Researcher: The target is an FMN-binding domain-containing protein from Flavobacteriaceae.

Target sequence: MRAFWIIGSLIILFISCKEEPKANMPDSENTRQDLPKKEGLSAVQKEIVSFADSTFSHNSDMNTLFVFKKIDDQGTITDIDMNEGIRLYKELIKSNTVDALPIFEVKNTDTAILSIRGKGFGGAIWAKVLIDRKTLEIKNIEFDHKSETYGYGSAMTQRTFEDQFVGSKIDLEYHSFTLQQNIEKRIDDGVIIDGISGATMTSAAAVQMVNLGLQKYKGYLANDR

Starting binder: DIIKQIIFDMQMTLLPVMYDVNDAINELEASDGSEDDRRQLRRARRLVRAIMRAGRALEDAYQ

Here is the predicted structure of the unmutated complex.
């Protein structure tokens, strides 16, 4: 009789001890498992929708706005659903070991959102890039970072830095961008990027991430020239 | 200017070194935690802080 009832009690105890689950989350809106706010999107989804086009309603259904794809390390492109696309995006931000990169094509346009990750001086960095698939022109870019010591990472998220990449046609075989402060001459006539004052190493890391990160999409971008 | 170029060279040396130290920290944190690994981890974390201070000093000198 002994062991079996003890297990039942422990299960109840574990559930009770987990009350920190914040029973609070279903308060004001009350439907955390239903439609969350329900006609709304998660913070990540709103971020992606707003990045694609500032005129999109932040509550727009991503399935009506995007076609979702992935590219693996062999260059194979596969159609995926929204949930898998968002999962890959979140995993890219958290880990440098994803097996595939997400692609969010904006319906009825030639643009797509590509995601890239790199190493920064104070920690991981990443970016979203809106690119025209036919011209290879960067239409928008937004950098982000985990937490960088001494505030280095926040400098690269300023529009004055980000806007320097916008309007440039990327190169799939050579570096598209060159940091102005590079004492070695620019390897390939790339577009010159002025470094952030007080954050030269962060600027160099961001330029490196854009150059190398977009080349991981070569199988996708080269096919749609 | 020659001095700014020297400072930039130093910054471009520190950048990949920091990548290597952080990679070593990640490997040590994932290990089984031998006493030697814990000692190396403490040393590596001190090194990161020292490199961060040096990086700030180089940025200040560059300005």
């Amino acid at each position: 009789m002994r062991a079996f009832w003890i297990i039942g009690s422990l299960i109840i105890l574990f559930i009770s001890c987990k009350e920190e689950p914040k029973a609070n989350m279903p308060d004001s809106e009350n439907t955390r498992q239903d439609l969350p706010k329900k006609e709304g999107l998660s913070a990540v989804q709103k971020e992606i929708v707003s990045f694609a086009d500032s005129t999109f309603s932040h509550n727009s259904d991503m399935n009506t706005l995007f076609v979702f794809k992935k590219i693996d390390d062999q260059g194979t492109i596969t159609d995926i659903d929204m949930n898998e696309g968002i999962r890959l995006y979140k995993e890219l931000i958290k880990s440098n070991t994803v097996d595939a990169l997400p692609i969010f094509e904006v319906k009825n346009t030639d643009t797509a959102i590509l995601s890239i990750r790199g190493k920064g001086f104070g920690g991981a960095i990443w970016a979203k890039v809106l690119i025209d698939r036919k011209t290879l022109e960067i239409k928008n870019i937004e950098f982000d970072h985990k937490s960088e010591t001494y505030g280095y990472g926040s400098a690269m998220t300023q529009r004055t830095f980000e806007d320097q990449f916008v309007g440039s046609k990327i190169d799939l075989e050579y570096h598209s961008f060159t940091l102005q402060q590079n004492i070695e001459k620019r390897i390939d006539d790339g577009v010159i990027i002025d470094g952030i004052s007080g954050a030269t190493m962060t600027s160099a890391a961001a330029v490196q991430m854009v150059n190398l990160g977009l080349q991981k999409y070569k199988g996708y971008l080269a096919n749609d020239r | 200017d020659i001095i700014k170029q020297i400072i930039f060279d130093m910054q471009m040396t520190l950048l990949p070194v920091m990548y290597d130290v952080n990679d070593a920290i990640n490997e040590l944190e994932a290990s089984d935690g031998s006493e030697d690994d814990r000692r190396q981890l403490r040393r590596a974390r001190r090194l990161v802080r020292a490199i961060m201070r040096a990086g700030r000093a180089l940025e200040d000198a560059y300005q």

Modeller: All structures and outcomes here are computed predictions, plausible but unverified by measurement.

Researcher: In the binder's first helix, Leu14 grazes the target's Phe121 and Met201. How does L14K alter recognition?

Modeller: Predicted recognition worsens sharply, so the starting binder remains our reference. The variant has no reliable placement, perhaps because lysine brings a charge beside two nonpolar side chains.

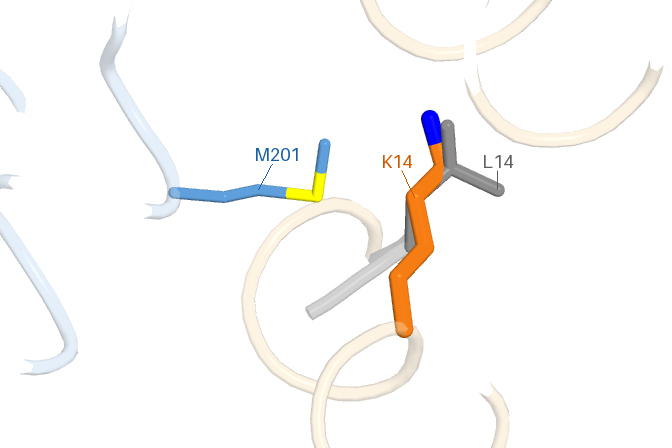
L14K near target Met201, with the old side chain gray, the new one orange and target residues blue. Each close-up shows one of several predicted models, with close polar atoms joined by dashes; only those that persist from model to model count as bonds in the text.

Researcher: Binder Met12, on the same helix, rests against target Met201 and Ala204. Should M12V be considered a downgrade?

Modeller: Yes, a large predicted downgrade, with no convincing bound arrangement. Short, branched valine probably lacks methionine's reach, and it suits a helix less well.

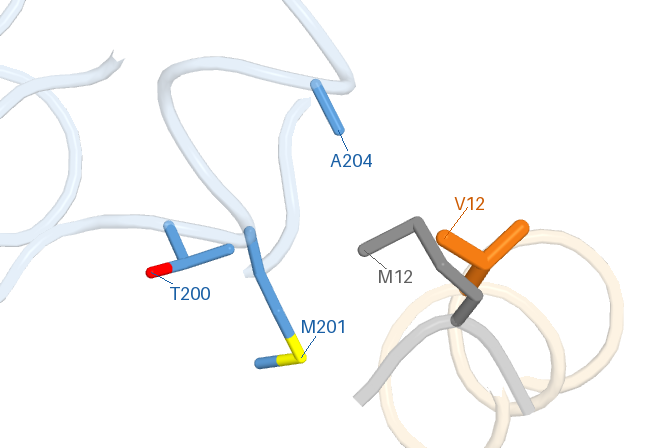
M12V beside target Thr200, Met201 and Ala204.

Researcher: In the binder's second helix, Glu59 lies against target Gly198, Ala199 and Thr200, hydrogen-bonding to the backbone from Ala199 to Met201 and to Thr200's side chain. True or false: E59Q weakens binding.

Modeller: True, predicted binding becomes much weaker, and no trustworthy pose emerges. Glutamine is similar in size but neutral, which suggests that this cluster of hydrogen-bond donors wants a carboxylate.

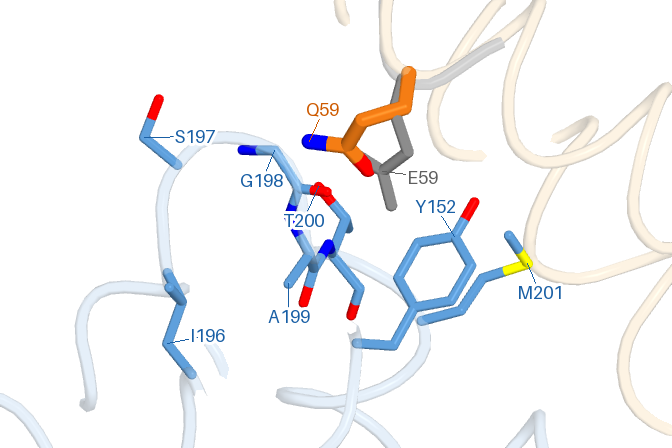
E59Q overlaid on the earlier pose, with target Tyr152 and Ile196 through Met201.

Researcher: Tyr19, in the binder's first helix, touches target Lys119 and Gly120 and hydrogen-bonds to Lys119's backbone. Would you keep Y19Q or drop it?

Modeller: Keep it as the new reference; predicted binding improves. Gln19 retains the Lys119 contacts and adds a hydrogen bond to target Gln208. The binder shifts, bringing its Leu15 against target Met201 and Ala205, which may matter more than the added bond.

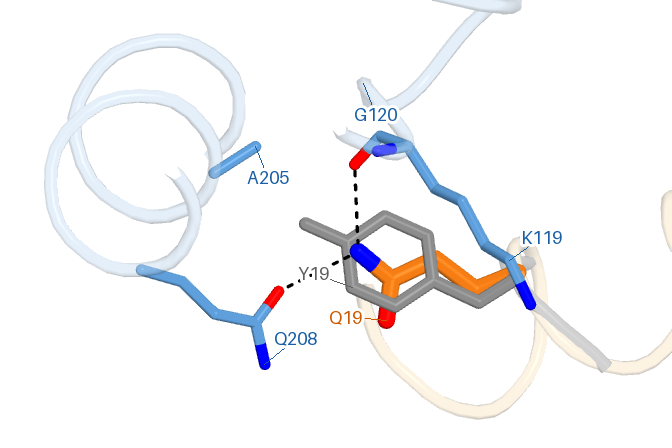
Y19Q with target Lys119, Gly120, Ala205 and Gln208, the old binder overlaid on the new pose.

Researcher: Consider Q11E, E27Q and R45F together. The binder's first-helix Gln11 touches target Thr200 and Met201, while its Glu27 and Arg45 make no lasting contact. Is binding raised, lowered or preserved?

Modeller: Greatly lowered in the prediction, leaving no dependable pose. A carboxylate at position 11 might be poorly tolerated near the site holding binder Glu59, but no single swap can be blamed.

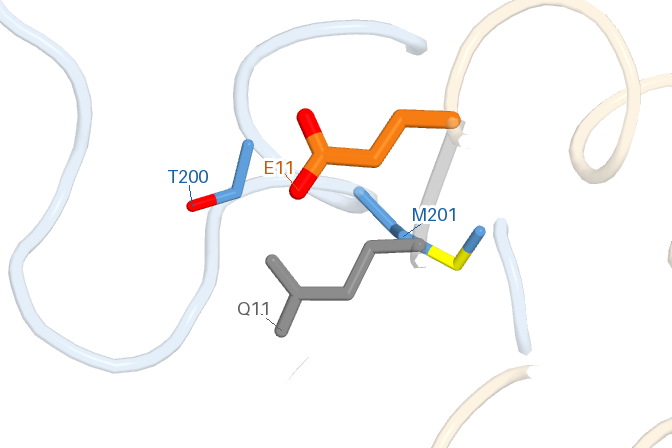
Q11E beside target Thr200 and Met201.

Researcher: What about Q11M alone, replacing that same glutamine against target Thr200 and Met201? Worth it?

Modeller: Probably, yes. A gain in binding is predicted, and this becomes the reference. Met11 has the same partners, and in the adjusted pose binder Glu59 gains a hydrogen bond to target Gly198's backbone. A nonpolar side chain likely matches this patch better.

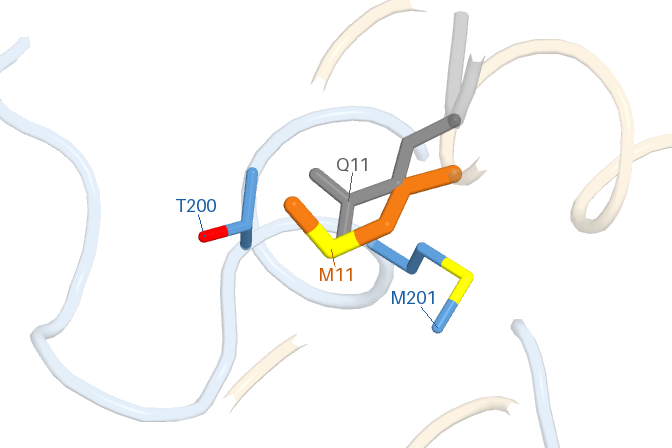
Q11M beside target Thr200 and Met201.

Researcher: Arg39, in the binder's second helix, has no persistent target contact. How does R39H alter recognition?

Modeller: Predicted recognition is essentially unchanged, so the reference stands. The pose moves, but histidine finds no steady partner either, which probably explains the indifference.

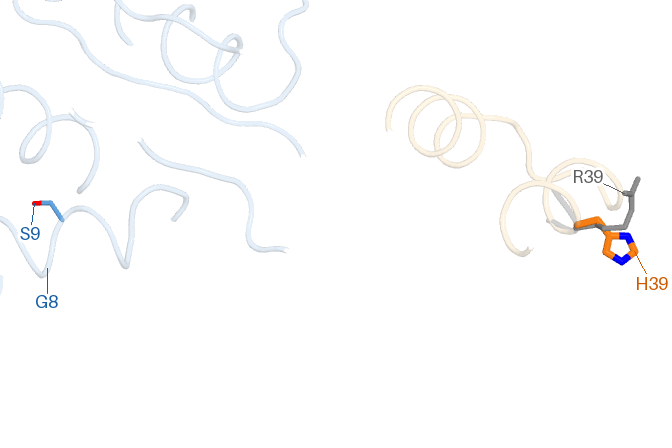
R39H with target Gly8 and Ser9.

Researcher: On that helix, binder Met52 touches target Phe121, Tyr150 and Tyr152, while binder Asp37 and Leu41 lack stable contacts. Is combining D37I, L41I and M52V a downgrade?

Modeller: No, a predicted lateral move, and it is not carried forward. Val52 touches both tyrosines but loses Phe121. As the pose shifts, binder Phe8 leaves target Asn182, binder Asp9 loses its salt bridge to target Lys185, and binder Glu59 trades a backbone bond from target Gly198 to Met201. The lost contacts seem dispensable or offset.

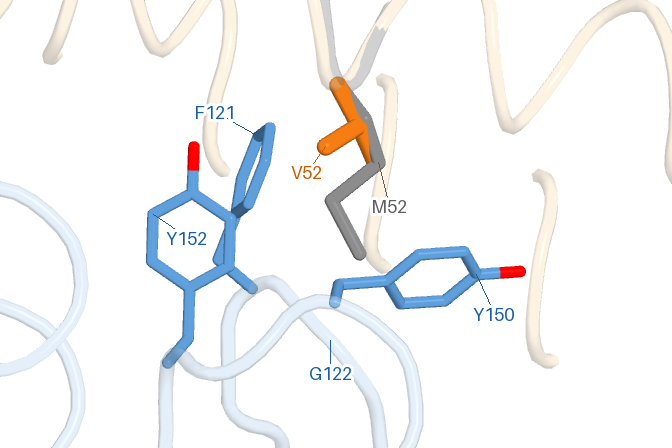
M52V among target Phe121, Gly122, Tyr150 and Tyr152.

Researcher: The binder's first-helix Asp9 has that salt bridge, while its second-helix Val48 and Ala54 have no regular target partners. True or false: D9R, V48K and A54I together weaken binding.

Modeller: False, modelled binding strengthens, and all three enter the reference. Lys48 hydrogen-bonds to target Gly122's backbone, while Arg9 and Ile54 hold no target contact. The binder resettles, its Glu59 gaining a backbone bond to target Met201 and losing those to Gly198 and Ala199. Lysine's reach may help, but its contribution is not isolated.

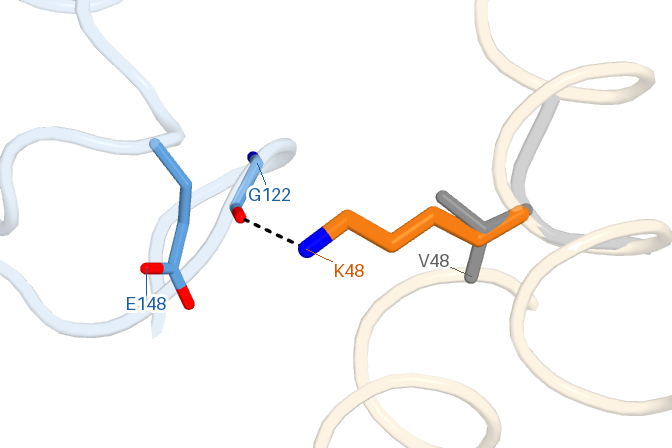
V48K near target Gly122 and Glu148.

Researcher: Binder Met52 now lies against target Phe121 and Tyr152, with its backbone hydrogen-bonded to the latter. Would you keep M52N or drop it?

Modeller: Either way; predicted binding hardly shifts, and the reference retains methionine. Asn52 only brushes those rings, and binder Arg56's backbone also loses its bond to Tyr152. Close packing here appears to be optional.

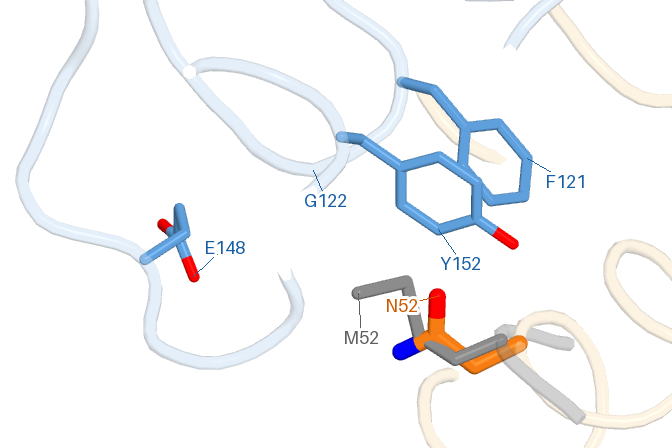
M52N with target Phe121, Gly122, Glu148 and Tyr152.

Researcher: Consider F8P. The binder's first-helix Phe8 nestles against target Leu179, Gln181, Asn182 and Thr200. Does the swap raise, lower or preserve binding?

Modeller: It is predicted to preserve it, leaving the reference unchanged. Pro8 touches only Gln181. Binder Met12 picks up Asn182, but it and Leu15 lose target Met201, and binder Leu14 loses target Phe121. The contacts do not explain this tolerance, especially as proline tends to disrupt helices.

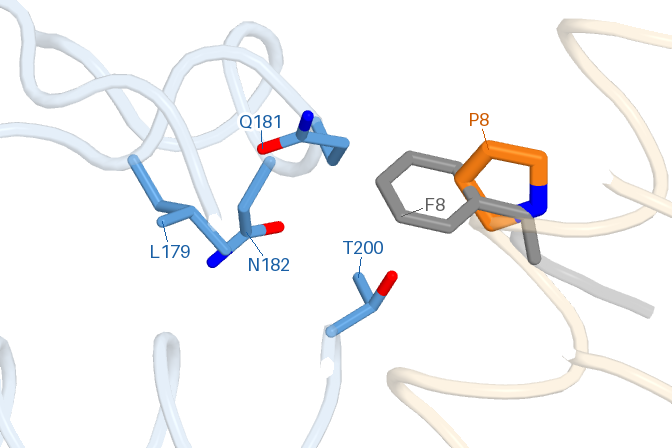
F8P beside target Leu179, Gln181, Asn182 and Thr200.

Researcher: I'm thinking about D1P, at the binder's tip, where Asp1 sits in a loop without steady target contact. Worth it?

Modeller: Not for binding; no change is expected, and the reference stays. Although the pose shifts, Pro1 also remains unengaged, probably too distant to matter.

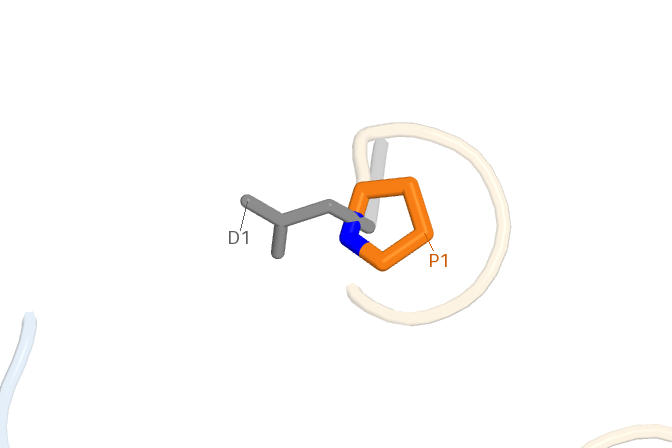
D1P with the old binder overlaid on the new pose and no target residue near enough to draw.

Researcher: Binder Met11 touches target Thr200 and Met201. On the second helix, Ile51 meets target Phe121, and Arg56 meets target Tyr152 through packing and its own backbone. How do M11L, I51M and R56K together alter recognition?

Modeller: Computed recognition stays about level, so none is adopted. Leu11 keeps both partners, Met51 only skims Phe121, and Lys56 retains just the backbone hydrogen bond. Binder Gln63 gains contact with target Gly198. Leucine plausibly fills methionine's nonpolar role, though opposing effects could be cancelling.

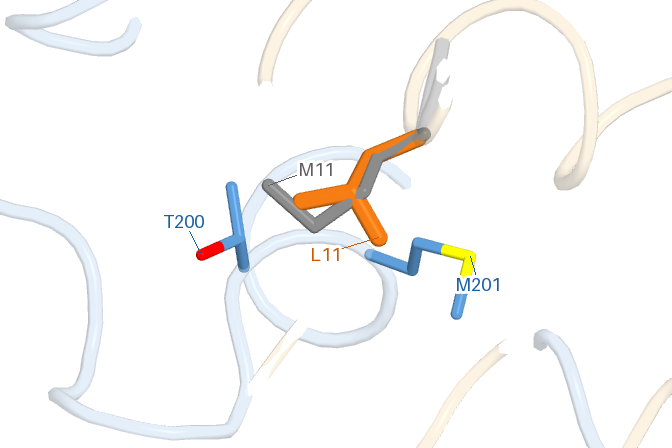
M11L beside target Thr200 and Met201.

Researcher: Binder Gln19 currently rests on target Lys119 and hydrogen-bonds to its backbone. Is Q19F a downgrade?

Modeller: No, essentially a lateral move in the prediction, and glutamine stays. Phe19 loses the bond but touches target Lys119 and Gly120, so packing may compensate. These contacts leave unexplained why phenylalanine matches glutamine when tyrosine, in an earlier background, falls short.

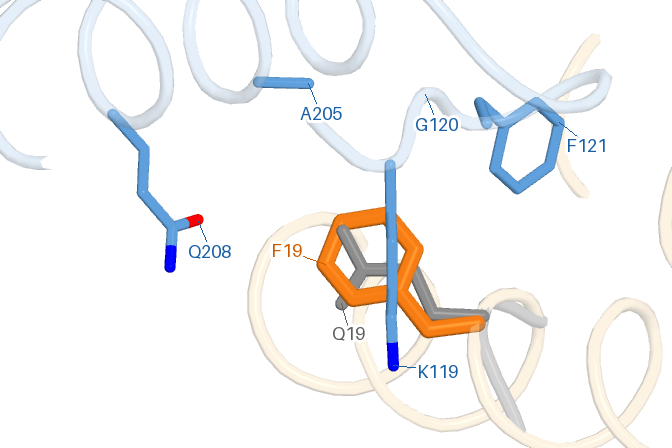
Q19F with target Lys119 through Phe121, Ala205 and Gln208, the old binder overlaid on the new pose.

Researcher: Binder Glu59 still lies along target Gly198 to Thr200, hydrogen-bonding to Thr200's side chain and the backbone of Thr200 and Met201. True or false: E59H weakens binding.

Modeller: True, it is predicted to weaken, so glutamate stays. His59 touches only Gly198 and makes none of those bonds. The pose shifts, binder Arg56 loses its backbone bond to target Tyr152, and binder Tyr62 leaves target Gln181. Like glutamine, histidine seems unable to replace the carboxylate.

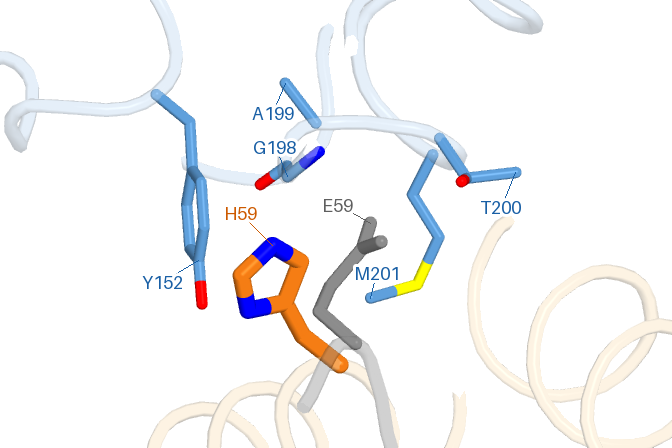
E59H with target Tyr152 and Gly198 through Met201.

Researcher: Which variant ranks best overall?

Modeller: The one carrying D9R, Q11M, Y19Q, V48K and A54I. It is predicted to be far better than the start, with a confidently modelled interface.

Its sequence: DIIKQIIFRMMMTLLPVMQDVNDAINELEASDGSEDDRRQLRRARRLKRAIMRIGRALEDAYQ

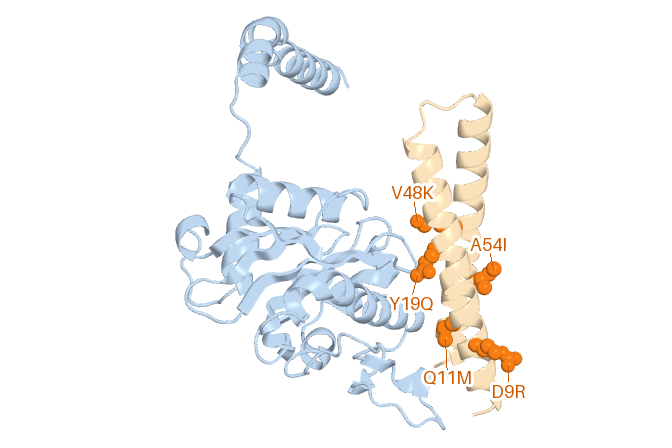
The final complex, with the target pale blue, the binder pale orange and side chains differing from the start as orange spheres.

Researcher: What does this target want from a binder?

Modeller: The predictions favor glutamate at binder position 59, accepting hydrogen bonds around target Thr200 and Met201. They also favor a nonpolar face, with binder Met11, Met12, Leu14 and Leu15 covering target Met201 and neighbors including Phe121. Glutamine suits binder position 19, and phenylalanine does about as well. Binder Lys48, reaching target Gly122, is supported only together with Arg9 and Ile54.

Binder positions 1, 8, 39 and 52 appear tolerant of the swaps tried. The predictions argue against lysine at 14, valine at 12, losing the carboxylate at 59 and, less certainly, adding one at 11.